Biochemist: Which surface of the target does the binder cover?

Structural biologist: The target is a ferrous iron transporter FeoA-like domain-containing protein from Methanomicrobiales. The minibinder pairs with an exposed strand and covers the neighboring helices and loops. Every structure and outcome here is computed, and none comes from a binding measurement.

Biochemist: The target sequence is: MQPSMREDYLEAVQIFSEKNARFPRTEELAAELSKPEPLVHSDMAELVSSRDVIMAGDGVITLTVQGKQTGASVIKKHETLQCFLSEILGMDISTASDEACTLEHTVSDETIDRLGRLIGTQGIHCHHGKGRHRKQAIDTVCGVETNESCTSPRISEFSEGQEVIIQCIHGRVCAQRLLDLGLVPGERATIKRKLSNGALVVQVKGCDVAVSPEIASSIGAERSP

The starting binder, our first incumbent, is: SPPLIFVRSPDGDDGTYRVESDISVAELRELVRDFPDVEFFLDDDGELNISMSEEDLERLLEQ

Predicted structure:
């Protein structure tokens, strides 16, 4: 088995387990990878021999310690590369994901660590999990409820002159800075300027806070009573 | 297009904004390279500030 194919399998098992809180059966893994079930079954037998996986009597595939370490490493590489390509180089997210899938099998851990530090110095907080159901991609640093529990309209949906009450901040880039500026749940804010691309100037605690569209779209608000 | 946050306090001069974005000075200088009369300075608290007109700041945000 090619090393990249081994890594793709271990990554897929790890992602499935994080997404579903259980390990996949062979047929479920085959569906995830768009591969014939007999082929996946044969490949899993090879990964049992290499001590990467354990196949249970009911056909459930679990990761060994070694398999989990490999899967987690590949996921980290994918997420770091995808974030660098999309957020720093401006590559389309779908294209960045495809490139990351290719590059992750050849890039060293040292390179990934250096890329991660570079991303951090730019203040970028990357969304992880191949752009899907990774709960760890939700920014827990701010302690604010995540996008899944925030149902309020985005502040960018309100008009100039409207007063709003801040309800939540999506755990995205700059969440802690927004909280430090006083954009906390319960705080009143007034929309002073609404720019054509969705950028805003918001007055909060006597300050004018001008934010780009990405930041504006991360703020949940309700109309002031 | 990096996420941008600029703050003008009520006591601040028109056209002076504290940079609250997670952006390097080099990257911010690149973003404003085509704008006239832009200045960067550190205030007394050591915080990065940018000097530009309100109109030019809005054009920057609309990019």
């Amino acid at each position: 088995m090619q090393p990249s194919m081994r890594e793709d399998y271990l990554e897929a098992v790890q992602i499935f387990s994080e997404k579903n809180a259980r390990f996949p059966r062979t047929e479920e893994l085959a569906a995830e990878l768009s591969k014939p079930e007999p082929l996946v079954h044969s490949d899993m037998a090879e990964l049992v021999s290499s001590r990467d996986v354990i196949m249970a009597g009911d056909g459930v595939i679990t990761l060994t310690v070694q398999g989990k370490q490999t899967g987690a490493s590949v996921i980290k590489k994918h997420e770091t590369l995808q974030c660098f390509l999309s957020e720093i180089l401006g590559m389309d997210i779908s294209t960045a994901s495809d490139e990351a899938c290719t590059l992750e099998h050849t890039v060293s851990d040292e390179t990934i660590d250096r890329l991660g530090r570079l991303i951090g110095t730019q203040g970028i907080h990357c969304h992880h999990g191949k752009g899907r159901h990774r709960k760890q991609a939700i920014d827990t640093v701010c302690g604010v409820e995540t996008n899944e529990s925030c149902t309020s309209p985005r502040i960018s949906e309100f008009s100039e002159g409207q007063e709003v009450i801040i309800q939540c901040i999506h755990g995205r880039v700059c969440a802690q800075r927004l909280l430090d500026l006083g954009l906390v749940p319960g705080e009143r804010a007034t929309i002073k300027r609404k720019l054509s691309n969705g950028a805003l100037v918001v007055q909060v605690k006597g300050c004018d806070v001008a934010v780009s569209p990405e930041i504006a779209s991360s703020i949940g608000a309700e109309r002031s009573p | 297009s990096p996420p941008l946050i600029f703050v003008r306090s009520p006591d601040g001069d028109d056209g002076t904004y504290r940079v609250e974005s997670d952006i390097s000075v080099a990257e911010l200088r690149e973003l404003v390279r085509d704008f006239p009369d832009v200045e960067f300075f550190l205030d007394d608290d050591g915080e990065l500030n940018i000097s530009m007109s309100e109109e030019d700041l809005e054009r920057l945000l609309e990019q």

What happens when the binder takes V7L, L61N and E62M?

Structural biologist: That round is predicted to be severely damaging, with no reliable placement on the target. In the incumbent, V7 rests against target L181 and V209, L61 and E62 against L195, and E62 hydrogen-bonds to S196. A bulkier strand residue, a polar replacement for leucine or a lost hydrogen bond could each contribute.

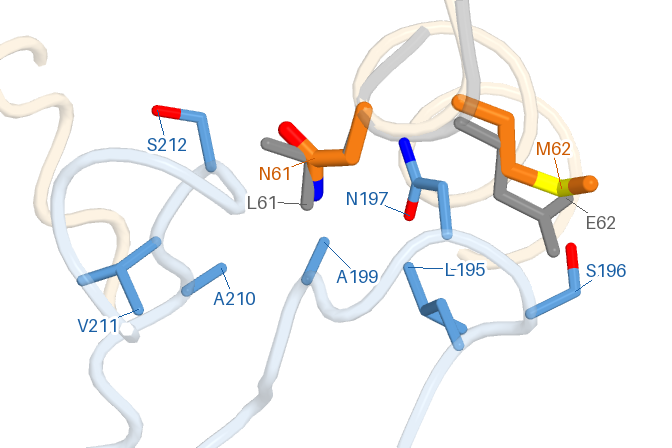
L61N and E62M are overlaid on the incumbent's pose near target L195, S196 and N197, with old side chains gray, new ones orange and target residues blue. Dashes in these pictures mark polar contacts in a single prediction; a bond that most other predictions lack is treated as absent in the text.

Biochemist: How about P10N, E20K and E62R?

Structural biologist: These are predicted to be very damaging, and the binding mode becomes uncertain. Binder loop residue P10 normally meets target G206 and C207, while E20 forms a salt bridge with target R177. Lysine might repel that arginine, but the helix charge at binder position 62 reverses too.

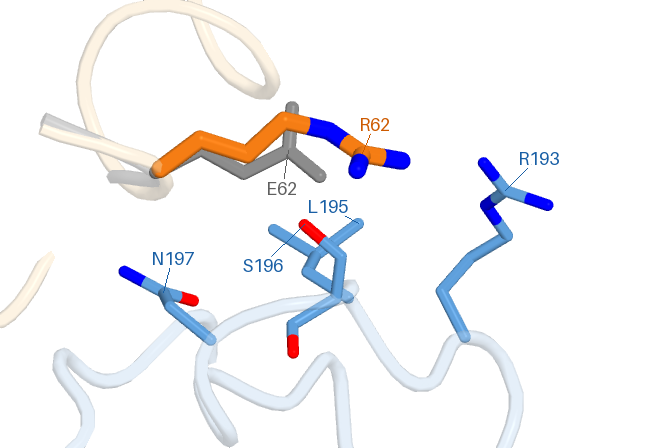
E62R is overlaid on the incumbent's pose beside target R193, L195, S196 and N197.

Biochemist: And S1R, F6D and V7K?

Structural biologist: The combination is predicted to be heavily damaging, leaving no trustworthy complex. Binder S1 has no lasting contact, but F6 pairs its backbone with target A210. Charging both F6 and V7 plausibly disrupts the strand's fit against a nonpolar surface.

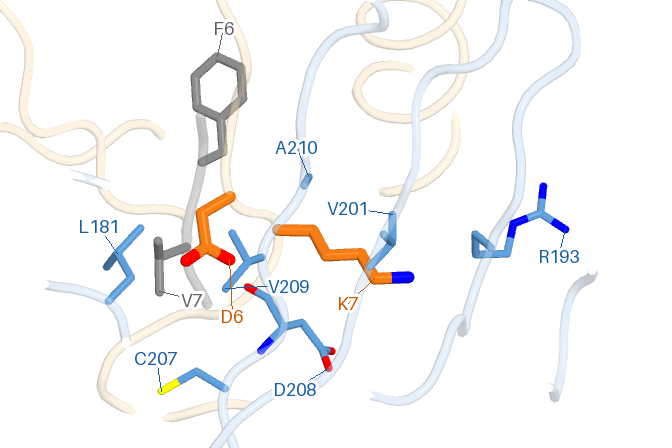
F6D and V7K are overlaid on the incumbent's pose near target L181, V209 and A210.

Biochemist: What do L4F and P10S do?

Structural biologist: Together they are predicted to be strongly damaging. Binder F4 keeps leucine's backbone bonds to target S212 and also leans against it. S10 trades proline's packing for hydrogen bonds to target Q203, G206 and D208. However, the binder moves, and its E58 loses touch with target L195. The new bonds apparently do not compensate.

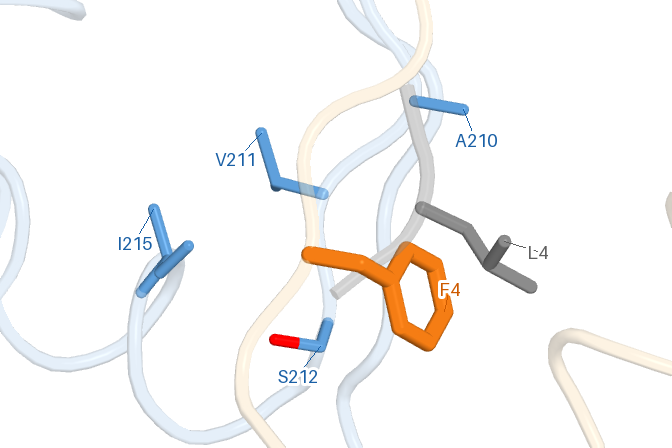
L4F is shown with target A210, V211, S212 and I215.

Biochemist: What about I23V, E47D and E58D?

Structural biologist: This round is predicted to be advantageous, and all three edits enter the incumbent. Binder positions 23 and 47 have no persistent target contact before or after. In the second helix, the shorter D58 still bridges to target R193 and touches L195. As the binder resettles, its E54 gains a salt bridge with R193, while E20 loses its bridge to R177. That exchange may help, but no single edit can be credited.

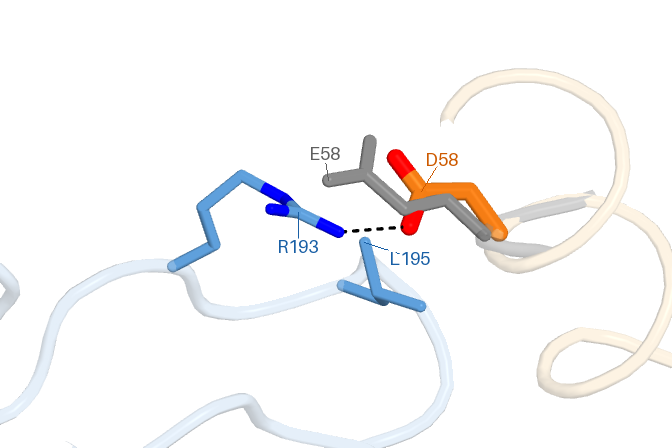
E58D is shown near target R193 and L195, with the old binder overlaid on the new pose.

Biochemist: How does the new incumbent take V7K with L57Y?

Structural biologist: The pair is predicted to be badly damaging, and no dependable pose emerges. Lysine again brings charge toward target L181 and V209. Binder L57 only grazes target R193 and A210, though tyrosine might crowd them.

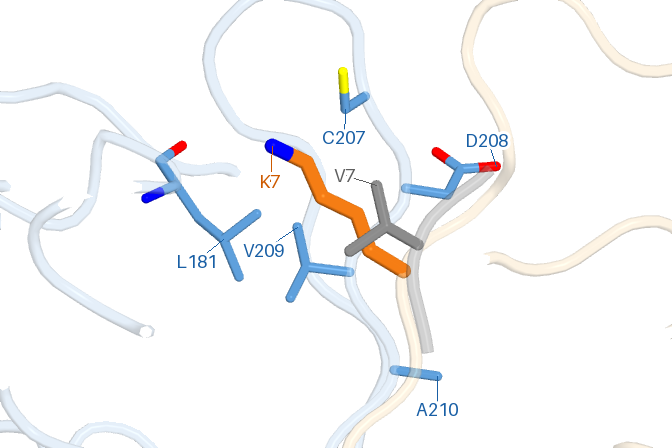
V7K is overlaid on the incumbent's pose near target L181 and V209.

Biochemist: And L42T with D45N?

Structural biologist: They are predicted to be tolerated, with essentially no change, so the incumbent stays. The binder repositions, and its strand residue 42 loses contact with target G120, suggesting that contact is dispensable. Binder loop position 45 has no regular partner either way.

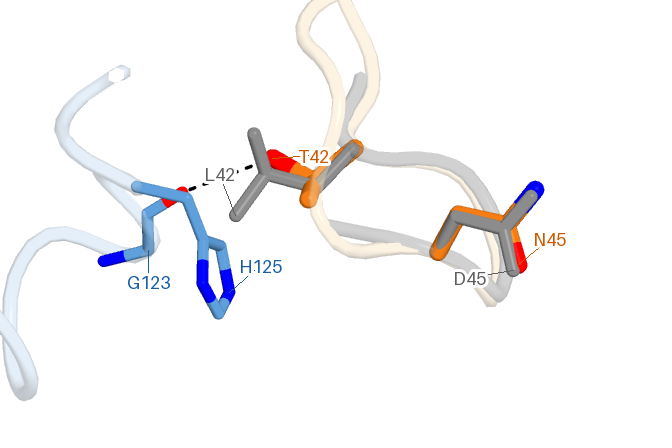
L42T and D45N are shown near target G123 and H125, with the old binder overlaid on the new pose.

Biochemist: What comes of D45L, E54F and L57F?

Structural biologist: The set is predicted to be severely damaging, with the binder's placement unresolved. Phenylalanine cannot keep binder E54's salt bridge to target R193. Two adjacent rings on the helix might also crowd the interface or disturb the fold.

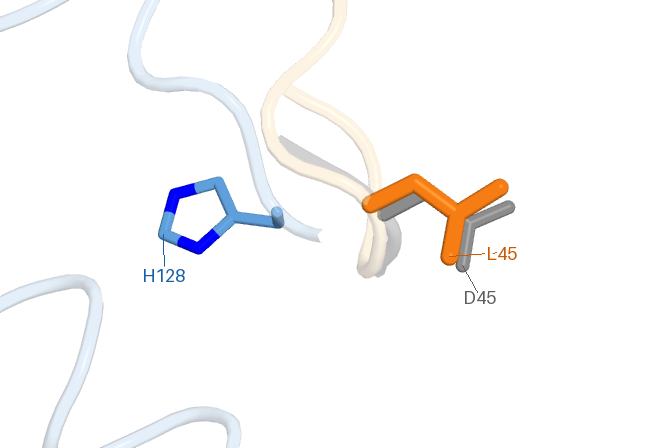
D45L is overlaid on the incumbent's pose near target H128.

Biochemist: How do P3K and V7F fare?

Structural biologist: They are predicted to be very damaging. Binder position 3 keeps target I215 but exchanges V173 for E214. F7 keeps target L181 but meets C207 instead of V209, and the binder is displaced. The ring may fit poorly where valine sits, though lysine could share the blame.

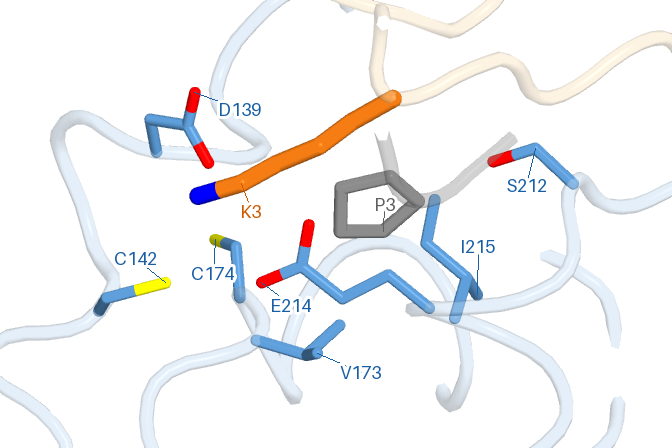
P3K is shown with target V173, E214 and I215.

Biochemist: What about P10A, E20N and D22P?

Structural biologist: This round is predicted to be strongly damaging. In a changed pose, binder A10 swaps proline's packing for a backbone bond to target G206. N20 still touches target L181 but loses the hydrogen bond to R177. P22 lies against target C142, C174 and R177 without aspartate's salt bridge. Removing both acids near that arginine is a plausible cost.

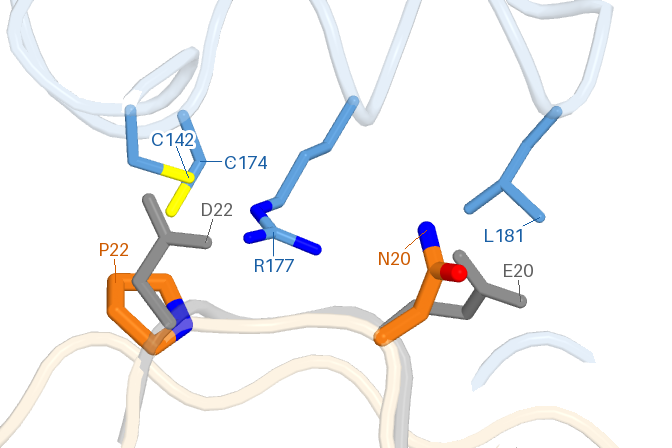
D22P and E20N are shown near target C174, R177 and L181, with the old binder overlaid on the new pose.

Biochemist: And L4F, D22H and G46S?

Structural biologist: The three are predicted to be heavily damaging. Binder F4 again adds contact with target S212, H22 gives up the R177 salt bridge and touches I124, and position 46 loses a faint contact with C126. The binder slides, separating its D58 from target L195, so weaker helix anchoring may contribute.

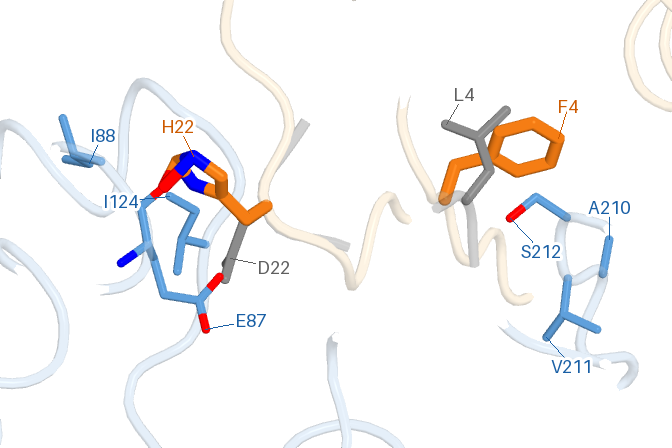
D22H and L4F are shown near target I124 and S212, with the old binder overlaid on the new pose.

Biochemist: What do V25N and E54D do?

Structural biologist: These are predicted to be tolerated, making no real difference, and are not kept. In the binder's first helix, N25 replaces valine's contact with target G123 by touching I124 and hydrogen-bonding to E87 and the H125 backbone. D54 preserves the bridge to target R193. The extra bonds may merely replace bonds to water.

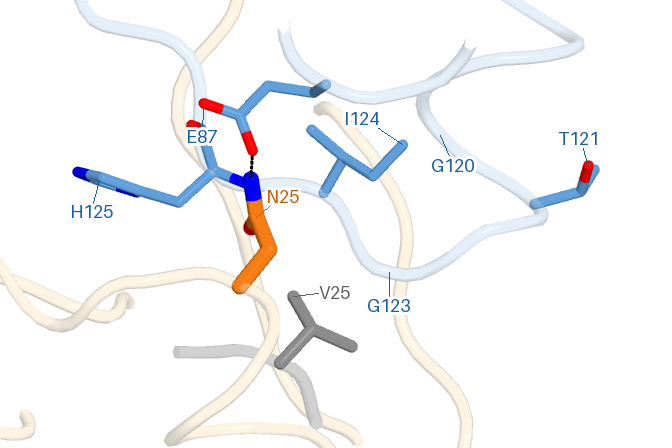
V25N is shown with target E87, G123, I124 and H125.

Biochemist: How about P10V and L61M?

Structural biologist: The pair is predicted to be badly damaging. Binder V10 adds contact with target Q203 and a backbone bond to G206, while M61 reaches further, to A199, A210 and V211. Yet the binder reorients and its I5 leaves target L178. That loss, or a less rigid loop, may outweigh the gains.

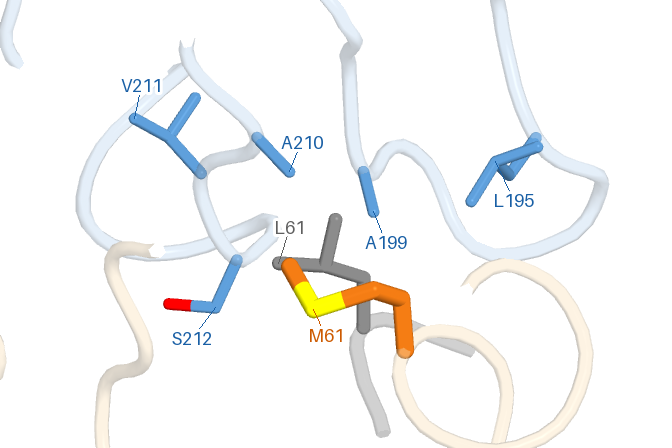
L61M is shown with target L195, A199, A210, V211 and S212.

Biochemist: And F6L with V7E?

Structural biologist: They are predicted to be severely damaging, with no credible docking arrangement. Leucine could in principle keep the backbone pairing with target A210, so I suspect the charge introduced beside target L181 and V209.

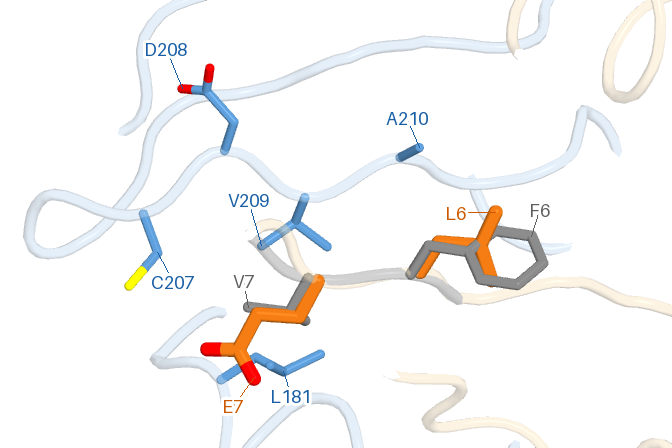
V7E and F6L are shown with target L181, V209 and A210.

Biochemist: What happens with S9P and P10A?

Structural biologist: Moving the proline is predicted to be very damaging. Binder position 9 only brushes the target before and after, and A10 keeps target G206 but loses C207. The binder moves, and its I5 again leaves target L178. An altered loop shape may misalign the strand.

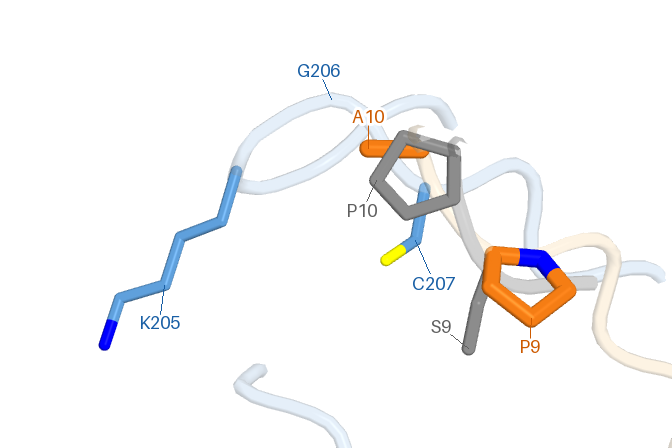
P10A and S9P are shown with target K205, G206 and C207.

Biochemist: What about Y17W and E54R?

Structural biologist: This pair is predicted to be advantageous and joins the incumbent. On the binder's second strand, W17 reaches target D208 and A210, where tyrosine has no stable contact. Binder F6 now nestles against A210 too, and E20 regains its bridge to target R177. R54 still touches target R193, but like charges replace the salt bridge. Improved packing may outweigh that repulsion, though neither edit is tested alone.

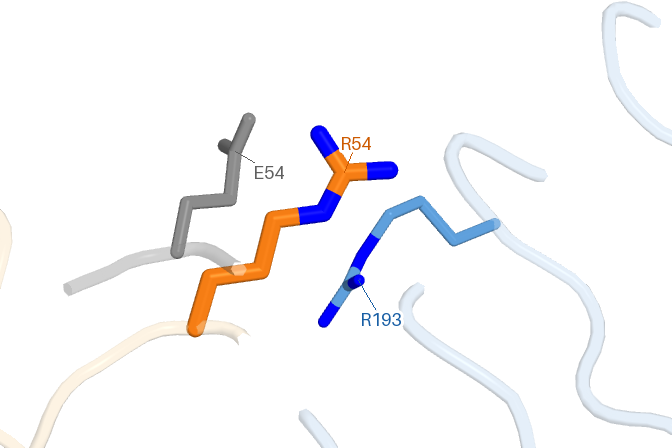
E54R is shown beside target R193.

Biochemist: Which design comes out best overall?

Structural biologist: The one carrying Y17W, I23V, E47D, E54R and E58D, which ranks above the start and has a confidently predicted interface: SPPLIFVRSPDGDDGTWRVESDVSVAELRELVRDFPDVEFFLDDDGDLNISMSREDLDRLLEQ

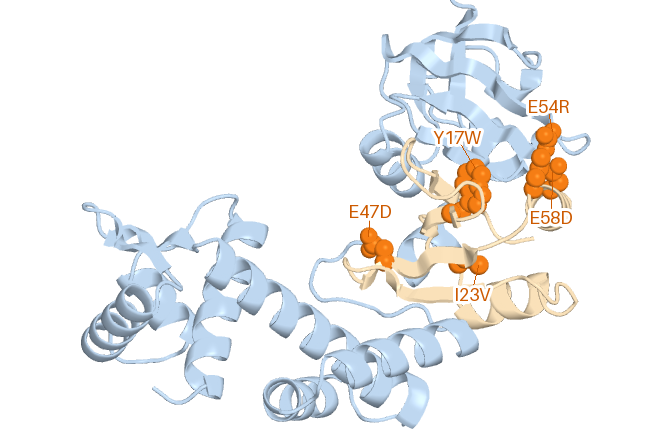
The final complex has the target pale blue, the binder pale orange and the side chains that differ from the start as orange spheres.

Biochemist: So what does this target want from a binder?

Structural biologist: The predictions favor backbone pairing from binder L4, F6 and R8 to target S212, A210 and D208, with R8 also forming a salt bridge to D208. Compact nonpolar I5 and V7 cover target L178, L181, V209, V211 and I215, while binder P10 sits against G206 and C207. Acids at binder positions 20 and 58 meet target R177 and R193, and binder L61 and E62 cover L195. Tryptophan at binder position 17 looks useful, and position 54 need not be acidic.

They argue against charge or extra bulk at binder position 7, replacing P10, phenylalanine at position 4, and removing the acids near target R177. Those edits always come with others, so each warning is an inference. Added contacts seem worth little when the strand or helix loses its seating.